Binding a helical minibinder to a DUF1820 family protein

A surface that mixes tyrosine rings, prolines, charged side chains and exposed backbone asks two things of a binder: to cover the nonpolar patches, and to supply partners for the polar groups that lose their water on binding. The site considered here, formed by strands and loops of a bacterial DUF1820 family protein, is such a surface.

Target sequence: MATIRADFDSYKIWYYSAHPYEALIYVYKEGRYVGRIVFVKDDAAIPENASNPEPSIHYPLSRFEDVVGILRQEKPLYLHLNLANKIGTLATSELEPAGEQEGV

Starting binder, 79 residues: QTLIEQISDIQVEMNDLIDTALWLARRQGREDVLRQLQAAIDEKGRLRAESKGEEEELRRYAEIKARVRAVLEALQRAQ

This is the structural model for those sequences.
Amino acid sequence: MATIRADFDSYKIWYYSAHPYEALIYVYKEGRYVGRIVFVKDDAAIPENASNPEPSIHYPLSRFEDVVGILRQEKPLYLHLNLANKIGTLATSELEPAGEQEGV
Amino acid sequence: QTLIEQISDIQVEMNDLIDTALWLARRQGREDVLRQLQAAIDEKGRLRAESKGEEEELRRYAEIKARVRAVLEALQRAQ
């Protein structure tokens, strides 16, 4: 199954006053741009997630505070994009066996 | 400024130009320009895998950025 994974360690937020997107978060690994998180109006159709070549993962604006909350965690994070079904994910970078996140 | 930082800056600038050009072309109903922009976007998606090192990557991003800027400027003149 073809996927893209972009691990990142830092980010910049562009919060627009007048733009087709409401906000963008650019994510970086060791100073290199590796992907972005895009926020659209809640009532707008969410554009399909894509890569070019970096992943662009799209959310409705109502998810913005949740996403920023995740970003403020000090755990390593990554963006994941499944190229077949275009499901995009903001995920922790912790490697774990099946069931490890169940509170062990 | 390192090559990695220059590549990152130009990618962010290019993404901003692409987003703006797509938005304006859609508002103007310019299917011809949308196809032109899509061709540039497709080329951008391939260039990292095709490039032999960071200097070539930077040069190719700069070329695509210049093409997108020219398209955006043409859209703005057509208003």

All structures and outcomes here are computed, each effect being read from the score of a predicted interface, with no experiment to confirm it.

At the start, helix 1 of the binder runs from the target's R32 and Y33, across Y26 and R36, to the loop bearing P20 and Y21. Helix 2 meets the target loop containing N52 and E54, and helix 3 reaches target R32. Each round is compared with the parent, the best design up to that point. Mutations always refer to the binder.

Round 1. N15S is inferior by the score, and the parent stands. In the middle of helix 1, N15 hydrogen-bonds to target Y33; with serine there, the binder cannot be placed with confidence. Serine is also polar, but it is probably too short to reach the same partner.

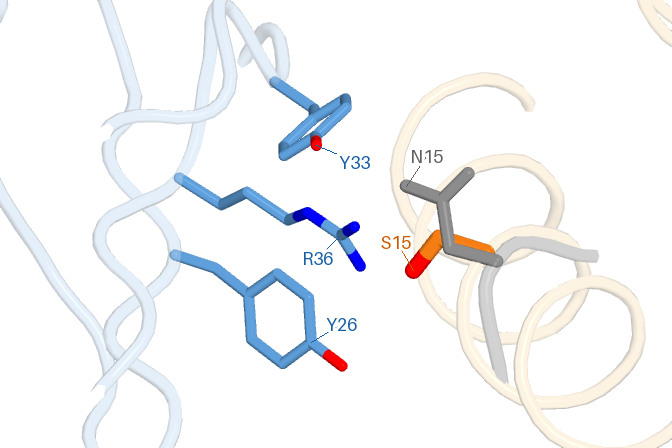
N15S with target Y26, Y33 and R36; close-ups show the old side chain in gray, the new one in orange and target residues in blue. The close-ups each come from a single predicted structure, whose polar contacts are dashed; the text follows the consensus of the predictions, so the two can differ.

Round 2. T20W has a positive predicted effect and enters the parent. The threonine, on helix 1, has no lasting contact with the target, whereas tryptophan lies against target H19 and P20. Its broad indole suits the faces of histidine and proline rings, and this added packing likely explains the gain.

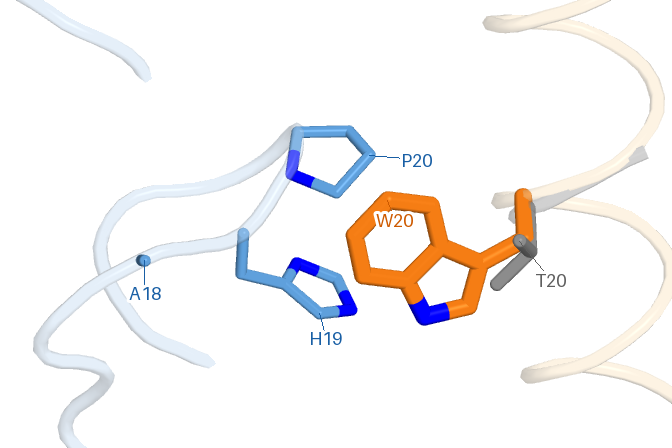
T20W with target A18, H19 and P20.

Round 3. N15V/W20S/K44T is predicted to be severely damaging and is dropped. Valine rests against target R36 but cannot keep the hydrogen bond to Y33, and serine gives up the packing on target H19 and P20. On helix 2, threonine touches target P53 in place of lysine's hydrogen bonds to N52. Binder D16 also switches its hydrogen bond from target H19 to Y26. With so much altered, no single mutation can be blamed.

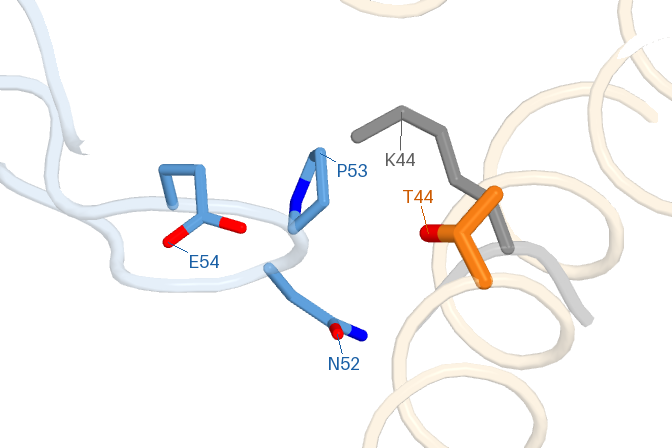
K44T with target N52, P53 and E54.

Round 4. D19W is far inferior by the score, so aspartate stays. From helix 1, D19 packs against target Y21 and forms a salt bridge with R36. The variant yields no reliable model of the complex. A bulky neutral ring cannot balance the arginine's charge, and it may also overfill the space.

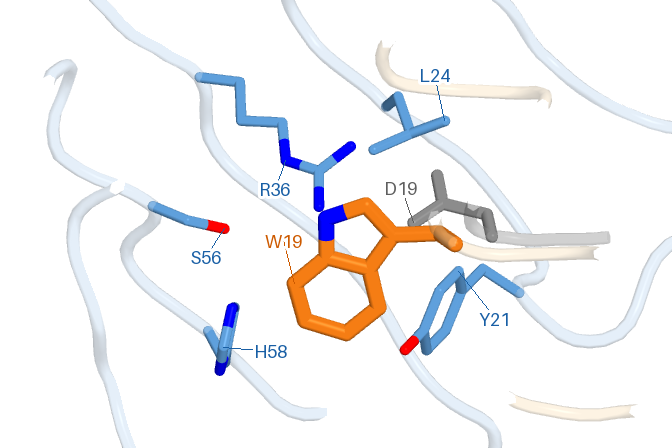
D19W with target Y21, L24, R36, S56 and H58.

Round 5. For Q11Y/W20L/G45L the predicted effect is strongly negative, and none is kept. In the parent, Q11 on helix 1 lies against target Y33 and hydrogen-bonds to target E54, W20 covers target H19 and P20, and G45 on helix 2 grazes target N52 and P53. The variant's placement is uncertain. Crowding at positions 11 and 45 and loss of the indole are all plausible causes.

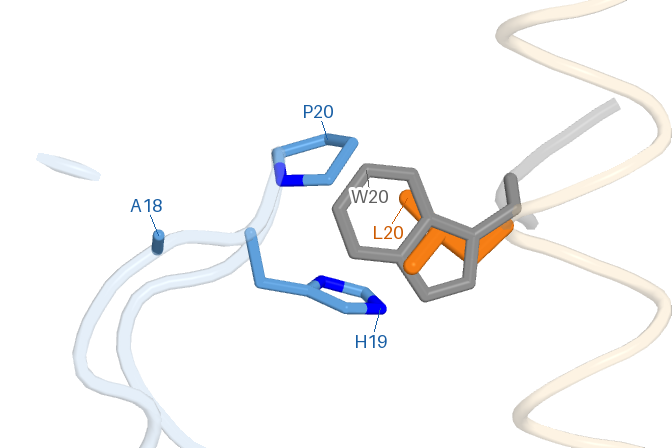
W20L with target A18, H19 and P20.

Round 6. I18K is superior by the score and joins T20W in the parent. The helix 1 isoleucine makes no consistent target contact, and the lysine sits near target R36, a like charge that should be unfavorable. Its own contacts therefore do not explain the result. The benefit may be indirect, since binder N15 now packs against target Y26 and R36, although binder V12 loses its packing on target Y33.

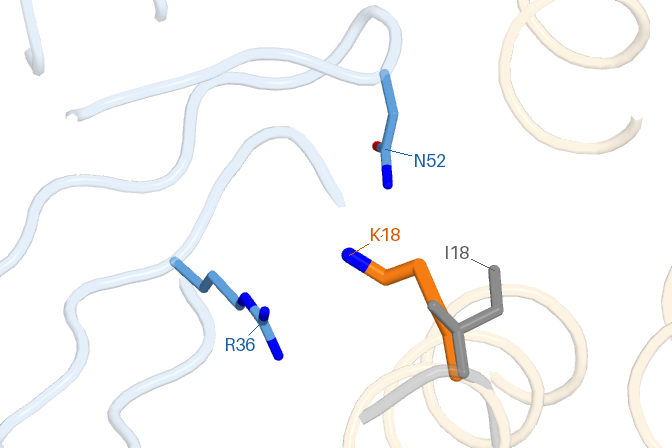
I18K with target R36 and N52.

Round 7. S8G is predicted to be damaging and is set aside. S8, early in helix 1, fits against target Y28 and Y33 and hydrogen-bonds to the backbone of G31 and Y33. Glycine only brushes Y33. The cost probably comes from removing a hydroxyl that satisfies exposed backbone, perhaps compounded by glycine's poor helix propensity.

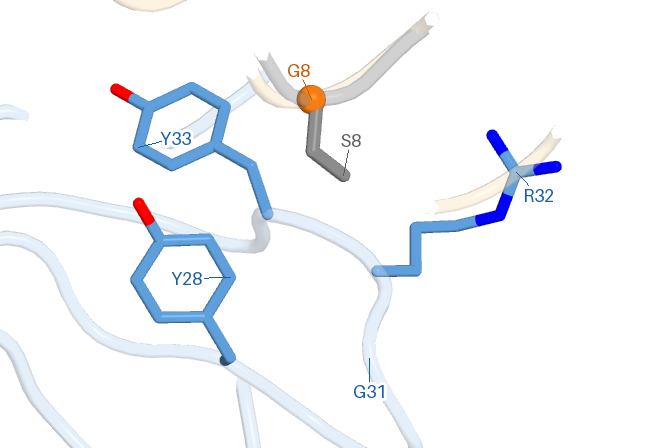
S8G with target Y28, G31, R32 and Y33.

Round 8. E5H/Q11N/V12Y proves far inferior by the score, leaving the parent unchanged. Along helix 1, E5 scarcely reaches target G31, while Q11 and V12 rest on target Y33 and Y26 respectively. No dependable arrangement emerges for the variant. Tyrosine may be too large for the valine's place, but the round does not separate the mutations.

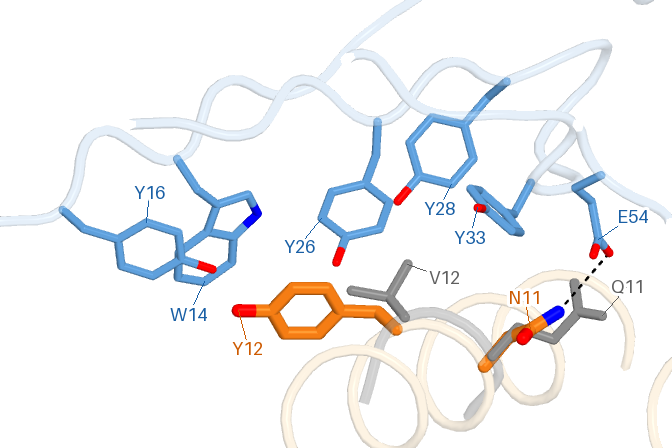
V12Y and Q11N with target W14, Y16, Y26, Y28, Y33 and E54.

Round 9. L17A is predicted to be tolerated, with about the same score, and the parent keeps leucine. Neither side chain at this helix 1 position engages the target steadily, which would explain why shortening it matters little.

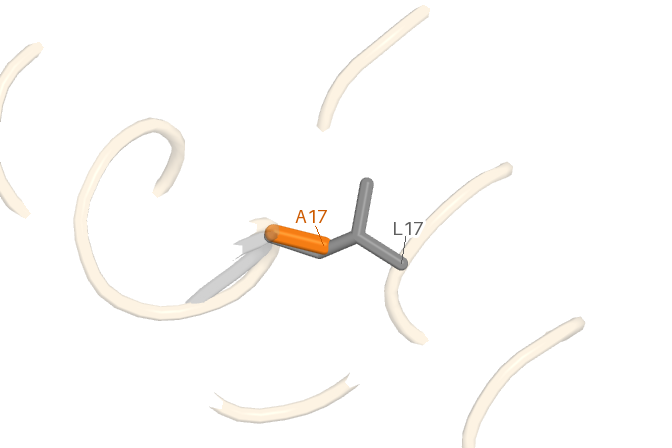
L17A, with no target residue near enough to draw.

Round 10. The predicted effect of G53S is neutral, and it is not carried forward. This binder loop position has no stable target contact as either glycine or serine. Contacts shift elsewhere, including loss of a hydrogen bond from binder K44 to target N52, with no evident net consequence.

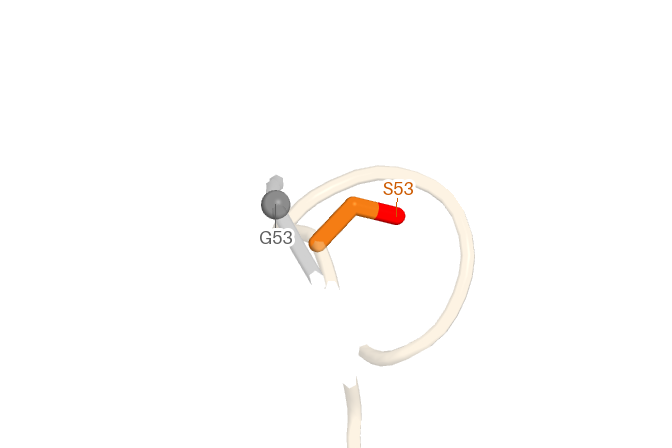
G53S, with no target residue within drawing range.

Round 11. E57K is predicted to be highly damaging and is discarded. The glutamate on helix 3 forms a salt bridge with target R32, whereas lysine finds no regular partner. Beyond removing an attraction, the reversal puts positive charge in the neighborhood of the arginine, which may account for the size of the penalty.

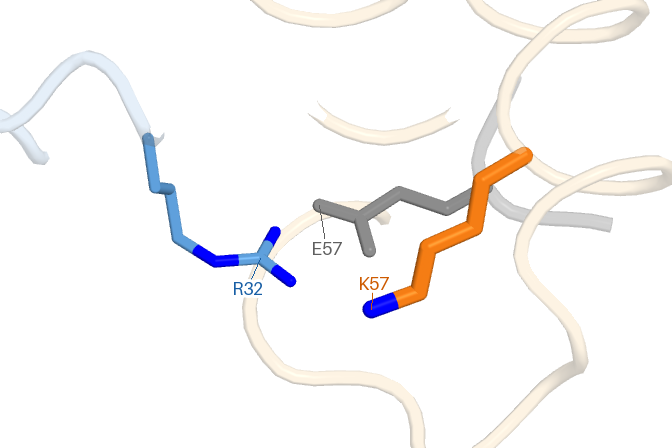
E57K with target R32.

Round 12. K44W/E54D/V68L is predicted to be advantageous, and all three pass into the parent. Lysine's hydrogen bonds to target N52 and salt bridge with target E54 give way to tryptophan packing against P53. The binder's own E54, in a loop, loses a marginal contact with target R32 on becoming aspartate, and position 68 on helix 3 remains out of steady contact. Meanwhile binder N15 gains hydrogen bonds to target R36 and E54, and binder I41 gains packing on P53. The indole on proline is the likeliest source of the improvement, though it is not tested alone. Salt bridges from binder R48 to target E54 and from binder E57 to target R32 disappear, suggesting that round 11 reflects the added positive charge more than the missing bridge.

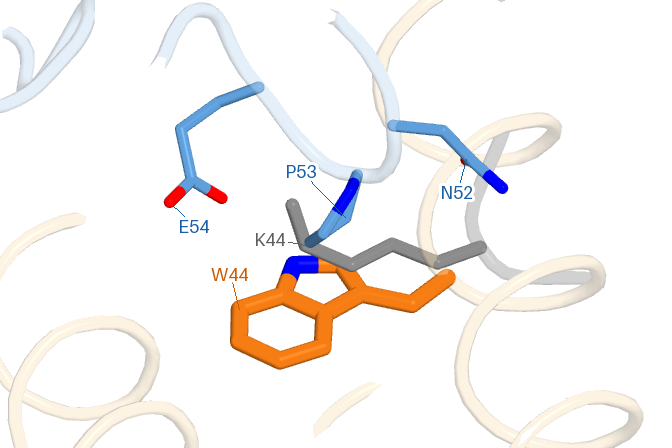
K44W with target N52, P53 and E54.

Round 13. R48T has a large negative predicted effect, and arginine is retained. Reaching from helix 2, R48 hydrogen-bonds to the backbone of target Y33 and P53 and lies along P53 and E54. With threonine, the binding geometry becomes uncertain. A short, branched side chain presumably cannot span strand and loop as arginine does.

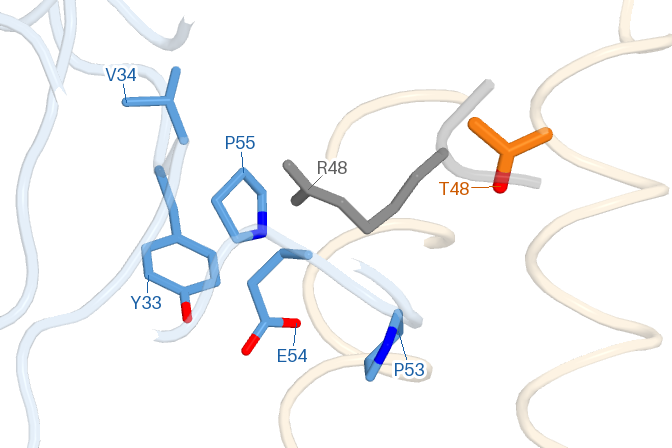
R48T, with the variant overlaid on the parent's pose, beside target Y33, V34, P53, E54 and P55.

Round 14. By the score, S8T/V12F/W20Y is greatly inferior, and the parent holds. The mutations fall on the serine that bonds to the backbone of target G31 and Y33, the valine against target Y26, and the indole over target H19 and P20. The modelled complex is too doubtful to supply new contacts. Extra bulk at position 12 is a suspect, as in round 8, but neither round isolates it.

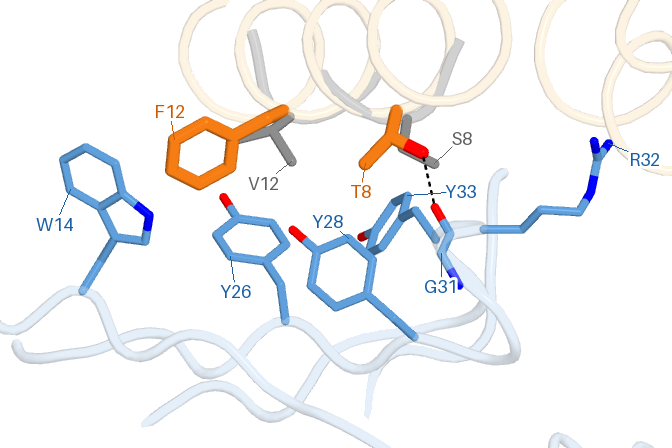
S8T and V12F with target W14, Y26, Y28, G31, R32 and Y33.

Round 15. W23A is about level with the parent by the score and is not adopted. Late in helix 1, both tryptophan and alanine contact target P20. A methyl group seems sufficient here, perhaps because binder W20 already covers the same proline.

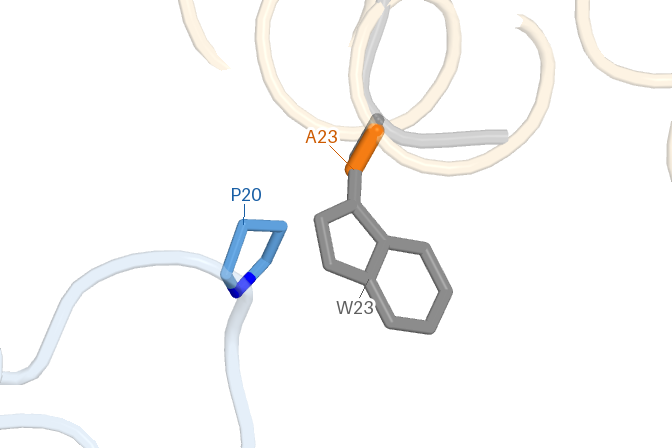
W23A with target P20.

Round 16. I41W is predicted to be very damaging, so isoleucine remains. On helix 2, I41 fits against target N52 and P53. Tryptophan packs against and hydrogen-bonds to N52 but leaves P53. Hydrogen bonds also vanish between binder N15 and target R36 and E54, and between binder D42 and target N52. The larger ring appears to win local contacts by disturbing the surrounding polar network.

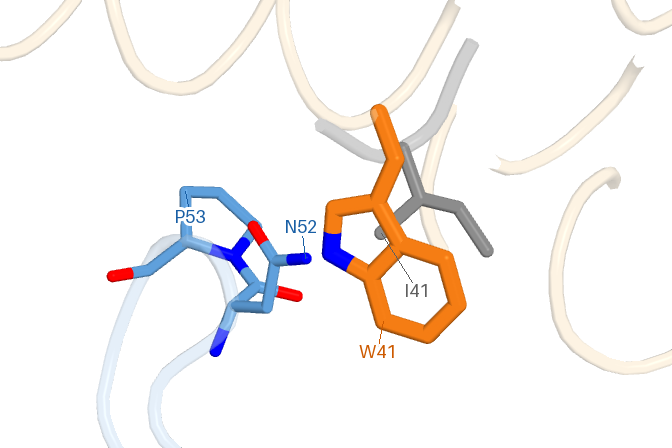
I41W with target N52 and P53.

Round 17. With S8D the predicted effect is sharply negative, and serine is kept. Aspartate gains a salt bridge with target R32 and still bonds to the backbone of Y33, but no longer to that of G31. Binder R48 also loses its bond to the Y33 backbone. Together with S8G, this suggests a need for a small hydroxyl, which can donate a hydrogen bond as a carboxylate cannot.

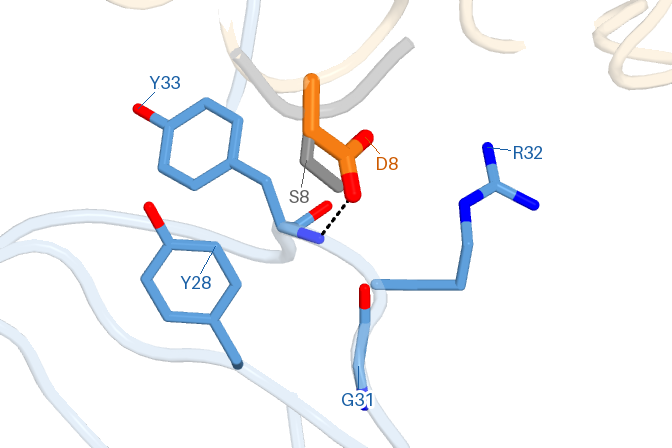
S8D with target Y28, G31, R32 and Y33.

Round 18. N15H/W23F/I41L is far inferior by the score and is not taken up. Histidine keeps the hydrogen bond to target Y33 but not those to R36 and E54. Phenylalanine still meets target P20, while leucine leaves P53 and only skims N52. Binder D42 and R48 lose their hydrogen bonds to the target as well. Since position 23 accepts alanine, the mutations at 15 and 41 are the more probable causes.

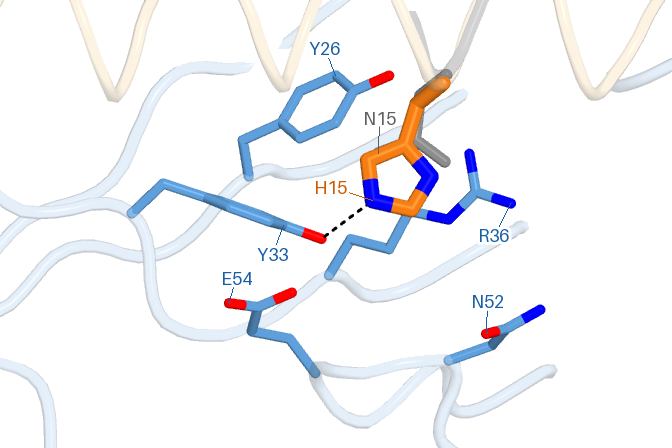
N15H with target Y26, Y33, R36, N52 and E54.

The best design is the parent established in round 12, carrying I18K/T20W/K44W/E54D/V68L. It is far superior to the start by the score, and its interface is predicted with confidence.

Final sequence: QTLIEQISDIQVEMNDLKDWALWLARRQGREDVLRQLQAAIDEWGRLRAESKGDEEELRRYAEIKARLRAVLEALQRAQ

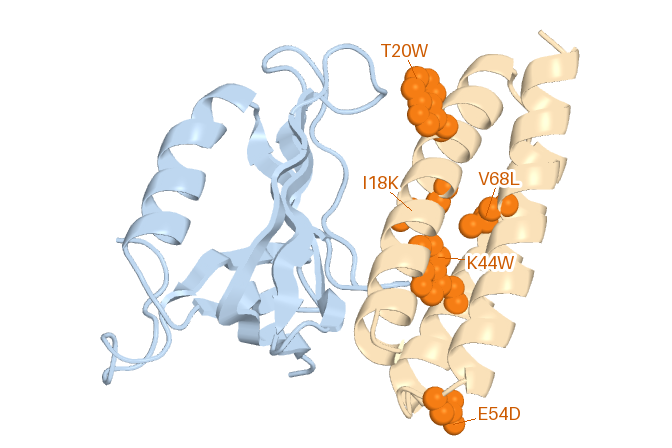
The whole final complex, with the target in pale blue, the binder in pale orange and side chains that differ from the start as orange spheres.

For this target, the predictions favor closely fitted polar residues across the strands, flanked by aromatic rings on the loop prolines. The binder's polar positions call for a small hydroxyl at 8 for the backbone of target G31 and Y33, an asparagine at 15 for target Y33, R36 and E54, a carboxylate at 19 for target R36, and an arginine at 48 to link the backbone of target Y33 and P53. Tryptophan is favored at binder position 20, over target H19 and P20, and probably at 44, over P53. Binder Q11, V12 and I41 complete the packing, and lysine at 18 helps for reasons that remain unclear. Positions 17, 23 and 53 each tolerate the single mutation tried.

The predictions disfavor shortening the fitted polar side chains, placing tryptophan at 19 or 41, introducing positive charge at 57 and, less certainly, putting an aromatic ring at 12. They also caution against judging a mutation by its own new salt bridge or hydrogen bond, which can come at the expense of contacts its neighbors already make.